The target is a DUF2507 domain-containing protein from Bacillaceae: MVSTKLLKIDDLKQLHASGAGYDMIRYIGLPDILGKERDTMLYFMGKSLARKFEIETLEDIYSIFSILGWGRLELVKEKKKQLTFHLLDDSIVLRLKGPLDVDFRLEAGFLAEAVQRITERECECQEEIHKRIHQVKFDCFYIE

The starting antibody Fv, with its heavy (HC) and light (LC) chains each numbered sequentially: VH: QITLKESGPTLVKPTQTLTLTCTFSGFEWVFKLDRLSWIRQPPGKALEWLASIKRNDKKFYNPSLKSRLTVTKDTSKNQVVLTMTNMDPVDTATYYCARRFGRSYYYWGQGTLVTVSS VL: DIQMTQSPSSLSTSVGDRVTITCRASQDISNRLAWYQQKPGKAPKLLIYDATSLQSGVASRFSGSGSGTDFTFTISSLQPEDVATYFCQQSYSDSSTFGQGTKLEIK

Predicted starting complex, target first:
């Protein structure tokens, strides 16, 4: 991939991979390589991935989450100091019920950078897994 | 809970100036491309976009109506105001305030019917 | 300005039938098209954005397709509550342009 060239969402629409193949790399392979620093590294990697896209609107963020197989993202709360998103769909239900130890650190880092891009405000994102309702909550907090 | 509410006169005489206010709540206008728009719909006819205003006060007007339209905002009051001059009976319509955050109109007010007649 | 031509202007069909509505743009607008539902006396409701993306809380029987100049809106199996007027909107430019609408009724 050319590091200085932005990725276009439309260029990714034709790409297909096995869902299990993605899950094995994302939730087992990559964390195993990253070791004890995995939570911090995944978060930073998420920010790095966001910088490779043209992101101007919420719809851009939603489209990227969908195309990359990360799930259906939804903005649910707009406050002065933060935004709150929910992540859900069948893939999230299956991942949370499944045998793999899943995390959402990569997605949190991506979202923090993406939100910073479309608001022009520095922010950091924290994820919270709600296993009973098969949902992930992201809170993006503005840094003032 | 995001809300948009249109207010203003429901009856206007030809040649008068219409002033409509959209009062909004439930969001903080933090997205740089977020805008509030005025859109009208004559009875039984298509929607027609009139004007938009962004967070940074940039304004957009329907070119065919631009000379008659002014849009302003007062974020301390959570209000966007449309002024339309020289009203005519053909301007009779329901006037909507709508929020376009990004590329589509996700939130709409209930609309206010404005009748222009003698 | 970008003109949006929608067809048909009205449509009457049976519960369970597949419904297809088309929208044509006067120039290439990429995937920048939205579909709305409007019931009598109500404000429009967003169903689909960016041509194919279903808005949160919208039933899966609704779908959209197309890019460039030709776009299609589909209801896979018509339900009684789907009686409404449907219209498209180009989201490509700062001037929002709407289609004329398709009034959908049940036979």

Every structure and outcome here reflects a computational view of the interface, and none is a lab measurement.

If the binder takes on HC R103H in the first round, its engagement with the target is predicted to suffer. In CDR-H3, the arginine hydrogen-bonds to target T57 and forms a salt bridge with target D60. Histidine, shorter and mostly uncharged, keeps the packing and backbone hydrogen bond to target E59 but loses the rest, suggesting that this acidic patch prefers a long cation.

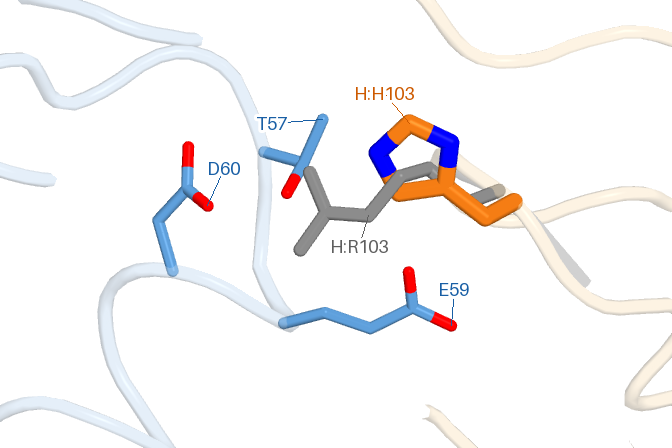
HC R103H beside target T57, E59 and D60, with the old side chain gray, the new one orange and target residues blue. These views use one predicted model apiece and draw its polar contacts as dashes; a bond that most other predictions lack is treated as absent in the text.

If I had to sum up the prediction for HC F101Y in a word, it would be better. This CDR-H3 phenylalanine rests against target L58 and L75, whereas the tyrosine here touches only L58, so the contacts do not explain the gain. The variant becomes the current lead.

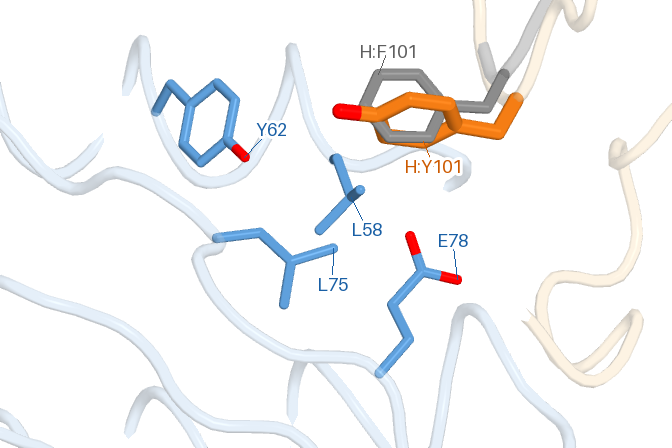
HC F101Y with target L58, Y62, L75 and E78.

HC Y106R + LC Y49R makes predicted binding weaker. HC 106, in CDR-H3, lets go of target E59. LC 49, a framework position, stays against E59 but trades packing with target Y62 for a hydrogen bond to target S63. New polar contacts from HC K32 and HC S104 apparently do not compensate. I cannot divide the blame, but adding positive charge near an acidic patch is no guarantee of improvement.

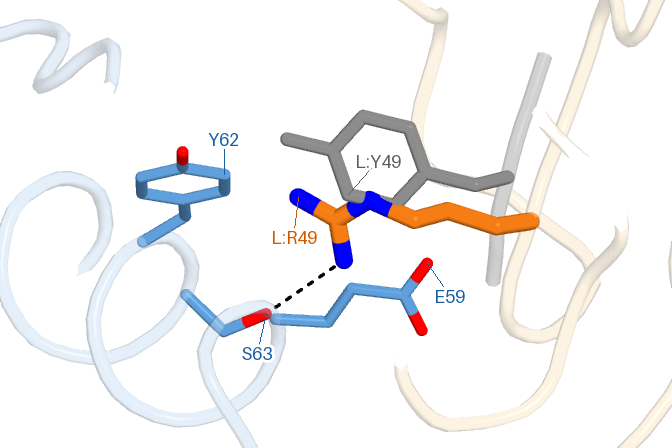
LC Y49R with target E59, Y62 and S63.

As modelled, HC E28S appears neutral, and the current lead stands. The CDR-H1 glutamate leans on target K80, which serine only grazes. Nearby, HC K32 gains a salt bridge to target E56 while HC V30 leaves target T119. Either the K80 contact matters little or these shifts cancel.

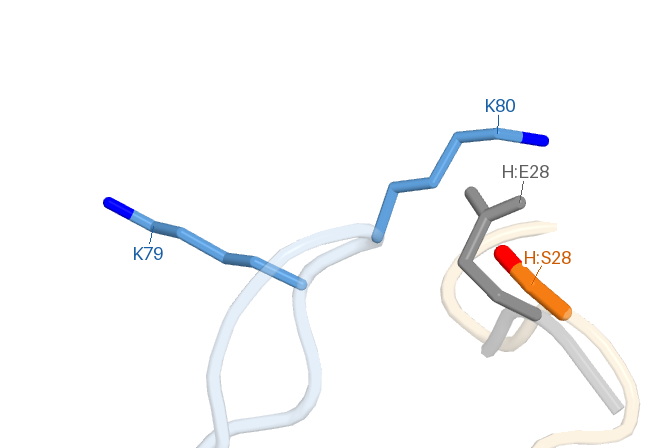
HC E28S with target K79 and K80.

With HC F31Y, engagement is expected to be impaired. This CDR-H1 phenylalanine sits in a largely hydrophobic pocket formed by target L58, L75, L83, I118 and T119. Tyrosine gains a hydrogen bond to target E78 but loses L75, and HC V30 comes off T119. Accommodating the hydroxyl probably costs more in packing than the bond repays.

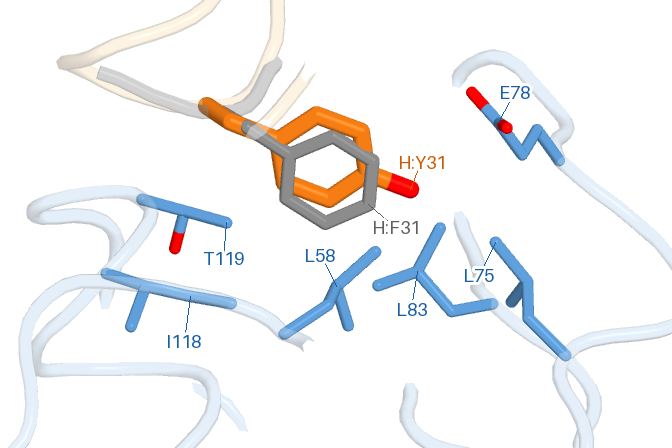
HC F31Y among target L58, L75, E78, L83, I118 and T119.

My short verdict on HC R99S, as computed, is far worse. The arginine at the base of CDR-H3 forms a salt bridge with target E78, which a small neutral serine cannot replace. The variant cannot be placed reliably on the target, so its contacts are unknown, but I infer that the bridge is an anchor.

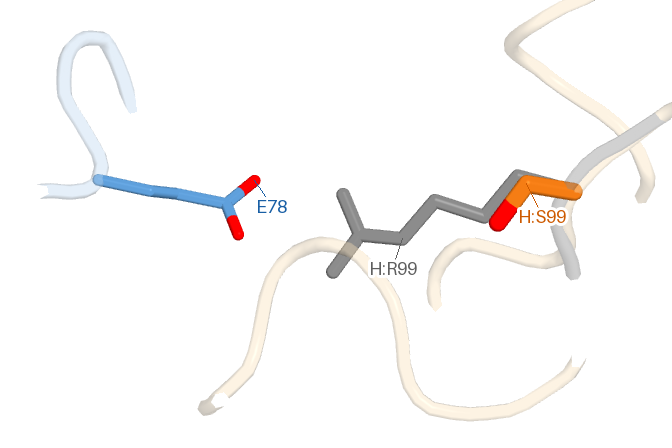
HC R99S laid onto the earlier design's pose, with target E78.

HC F31L makes modelled binding much weaker. Leucine still reaches target L58 and I118 but no longer L75, L83 or T119, and LC Y49 slips off target Y62. Extra contacts from HC E28 and HC K32 do not rescue it. Taken with the tyrosine result, the pocket seems to want a full aromatic ring without a polar tip.

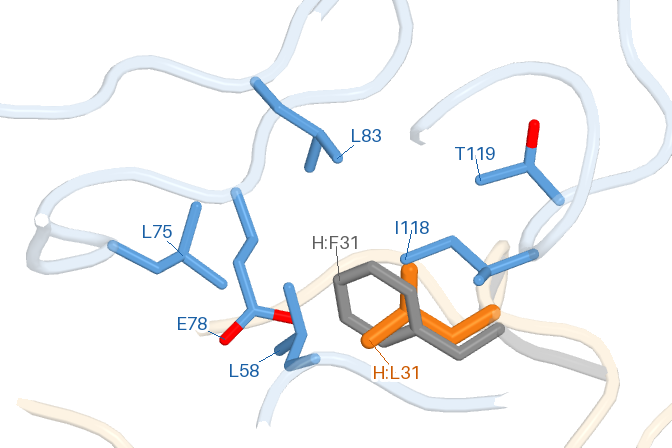
HC F31L among target L58, L75, E78, L83, I118 and T119.

In the prediction, HC G26K + HC R103N appears to compromise binding. HC 26, in CDR-H1, only brushes target E78 as either residue. Asparagine at HC 103 retains just the backbone hydrogen bond to target E59, giving up target T57 and D60. HC V30 and LC Y49 also lose packing, while HC K32 pairs with target E56. The histidine round makes me suspect the missing arginine, though this pair does not isolate it.

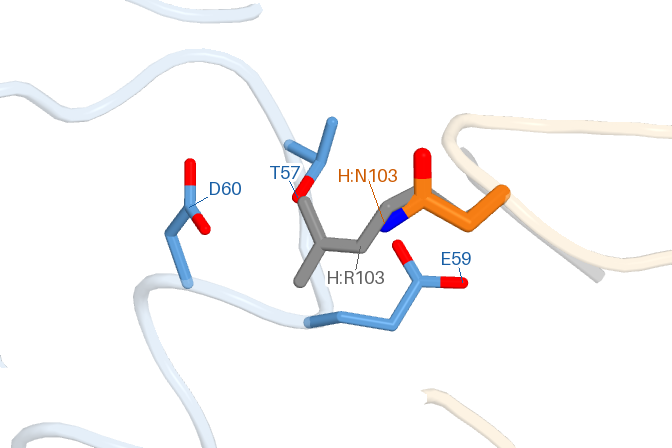
HC R103N with target T57, E59 and D60.

If the binder takes on HC R103N + HC Y106N, its predicted engagement falls sharply. The arginine's network with target T57, E59 and D60 dwindles to a glancing touch on E59, and HC 106 loses its own hydrogen bond and packing there. Changing both plausibly loosens CDR-H3 from the acidic patch.

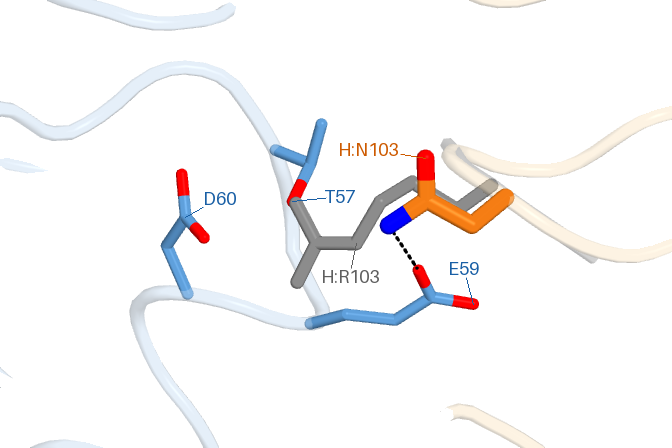
The HC R103N substitution of this pair, with target T57, E59 and D60.

In a word, the computed effect of HC Y106S is neutral, and the current lead is unchanged. Serine gives up the tyrosine's hydrogen bond and packing with target E59 and finds no lasting replacement. Those contacts look dispensable, at least while HC R103 and LC Y49 still hold the same glutamate.

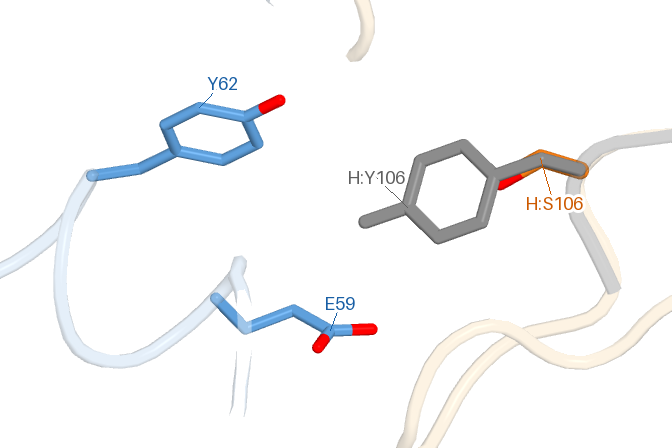
HC Y106S with target E59 and Y62.

HC R99E + LC Y49T makes expected binding far weaker. An acid replaces the salt-bridge partner of target E78, and threonine replaces the ring lying against target E59 and Y62. No dependable binding geometry emerges. Repulsion from E78 is a reasonable guess, given how poorly HC R99S fares, but the LC substitution may contribute too.

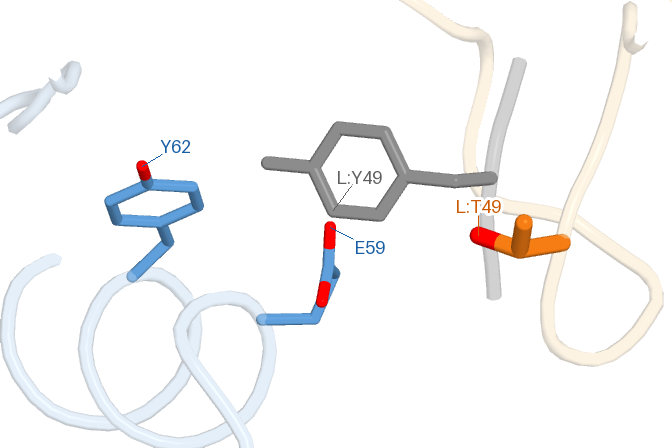
LC Y49T with target E59 and Y62.

By the calculation, HC G102D appears to weaken binding. This CDR-H3 glycine only skims target T57 and E59, while aspartate settles against T57. Despite the closer contact, a carboxylate near target E59 and D60 is probably unwelcome, and the loop may also miss glycine's flexibility.

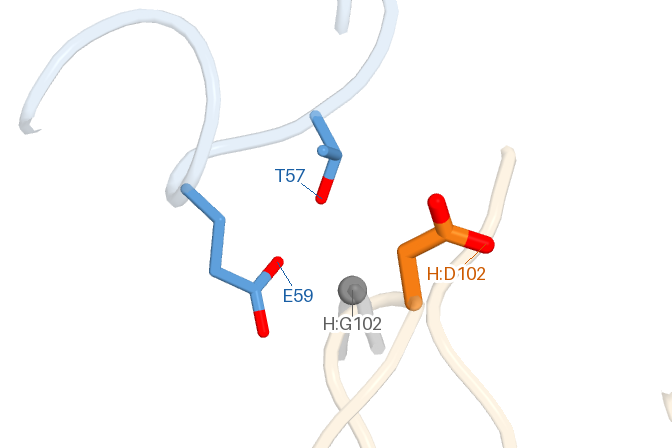
HC G102D with target T57 and E59.

Give the binder HC L33N and its engagement is predicted to improve. The CDR-H1 leucine merely lies against target E56, whereas asparagine hydrogen-bonds to both its backbone and its side chain. Next door, HC K32 gains a salt bridge to E56 and a hydrogen bond to the backbone of target R117. An amide seems the better match for this polar loop, and it joins HC F101Y in the current lead.

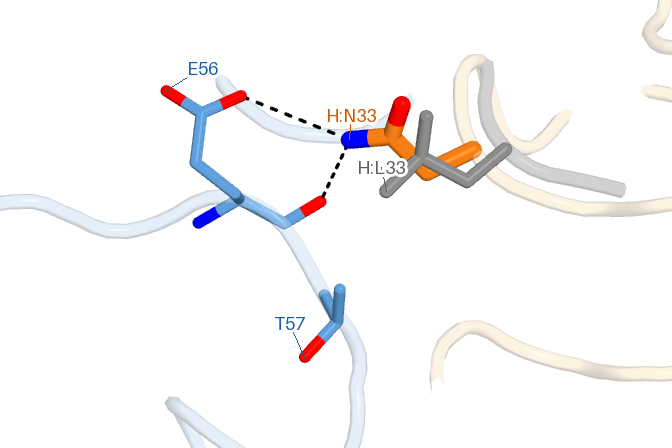
HC L33N with target E56 and T57.

My one word for the prediction on HC W29M + HC D34E is better. Neither CDR-H1 position makes a persistent target contact before or after. HC K32 adds packing against target E56, while HC F27 and HC V30 release target E78 and T119, respectively. The loop may be resettling, but the contacts give no clear explanation, and neither substitution can be credited alone. Both enter the current lead.

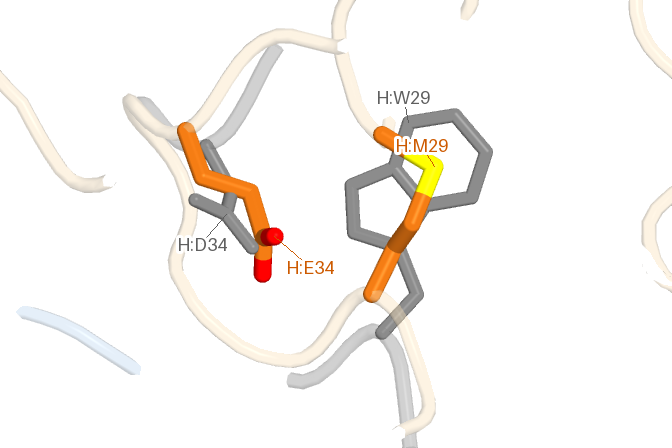
HC W29M + HC D34E, with no target residue close enough to draw.

HC Y101F leaves modelled binding about the same. In the current lead, the tyrosine touches target L58, L75 and E78 and hydrogen-bonds to E78. Returning to phenylalanine keeps only the leucine contacts. Whatever favors tyrosine in the second round, its hydroxyl seems to add little in this background. The current lead keeps tyrosine.

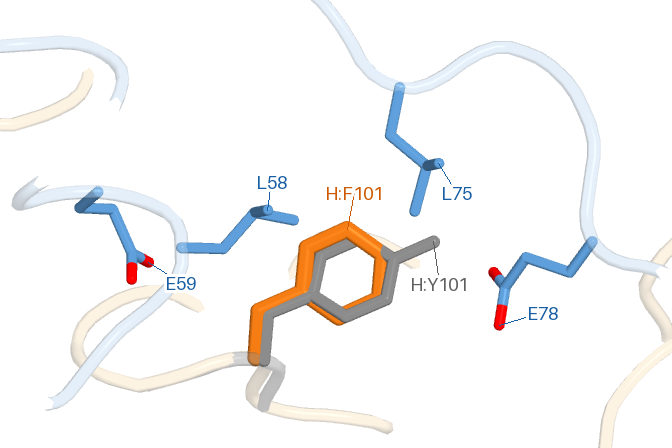
HC Y101F with target L58, E59, L75 and E78.

As computed, HC K32R appears neutral, so the lysine stays. Both CDR-H1 residues hydrogen-bond to the backbones of target R117 and I118 and lie against I118 and target E120. Arginine gives up the salt bridge and packing with target E56 for a hydrogen bond to the backbone of target I55, apparently an even trade.

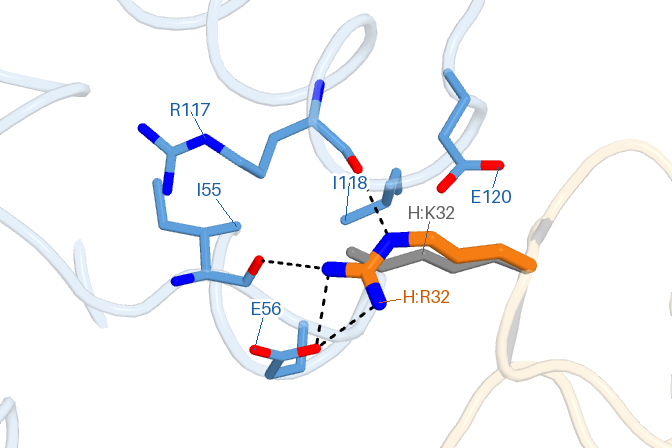
HC K32R with target I55, E56, R117, I118 and E120.

The best design overall carries HC W29M + HC L33N + HC D34E + HC F101Y and is predicted to bind far better than the start, with a confidently modelled interface: VH: QITLKESGPTLVKPTQTLTLTCTFSGFEMVFKNERLSWIRQPPGKALEWLASIKRNDKKFYNPSLKSRLTVTKDTSKNQVVLTMTNMDPVDTATYYCARRYGRSYYYWGQGTLVTVSS VL: DIQMTQSPSSLSTSVGDRVTITCRASQDISNRLAWYQQKPGKAPKLLIYDATSLQSGVASRFSGSGSGTDFTFTISSLQPEDVATYFCQQSYSDSSTFGQGTKLEIK

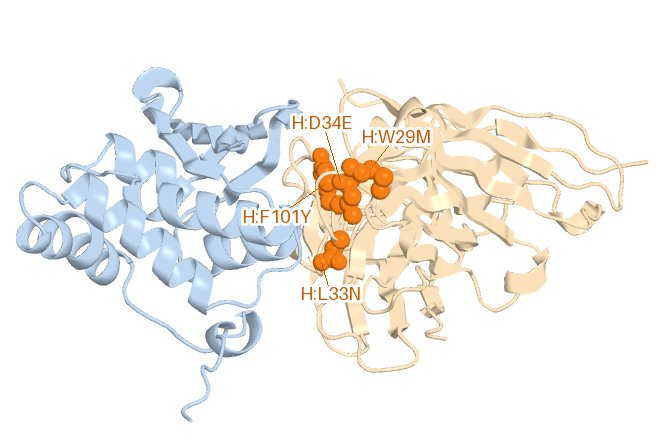
The whole final complex, with the target pale blue, the binder pale orange and side chains that differ from the start as orange spheres.

For this target, the predictions favor a hydrophobic anchor supported by cations that meet specific acidic residues. The anchor is phenylalanine at HC 31, against target L75, L83, I118 and T119. The cations are arginine at HC 99 for target E78, and arginine at HC 103 for target T57, E59 and D60. Around these, the models prefer a hydrogen-bonding asparagine at HC 33 facing target E56, glycine over aspartate at HC 102, and HC M29 with HC E34 as a pair.

There appears to be latitude elsewhere: lysine or arginine at HC 32, tyrosine or phenylalanine at HC 101 in the final background, and serine at HC 28 or HC 106 individually. LC Y49 changes only in losing pairs, so keeping its ring against target E59 and Y62 is prudent, though its own contribution is unresolved. HC R55 bonds to target T119 and E120, the backbone of LC L54 to target R72, and LC S56 to target E74, but no round tests them.

The predictions argue against shrinking HC 31 or giving it a hydroxyl, giving up the arginine at HC 99 or HC 103, and placing an acid in CDR-H3 next to the target's own carboxylates.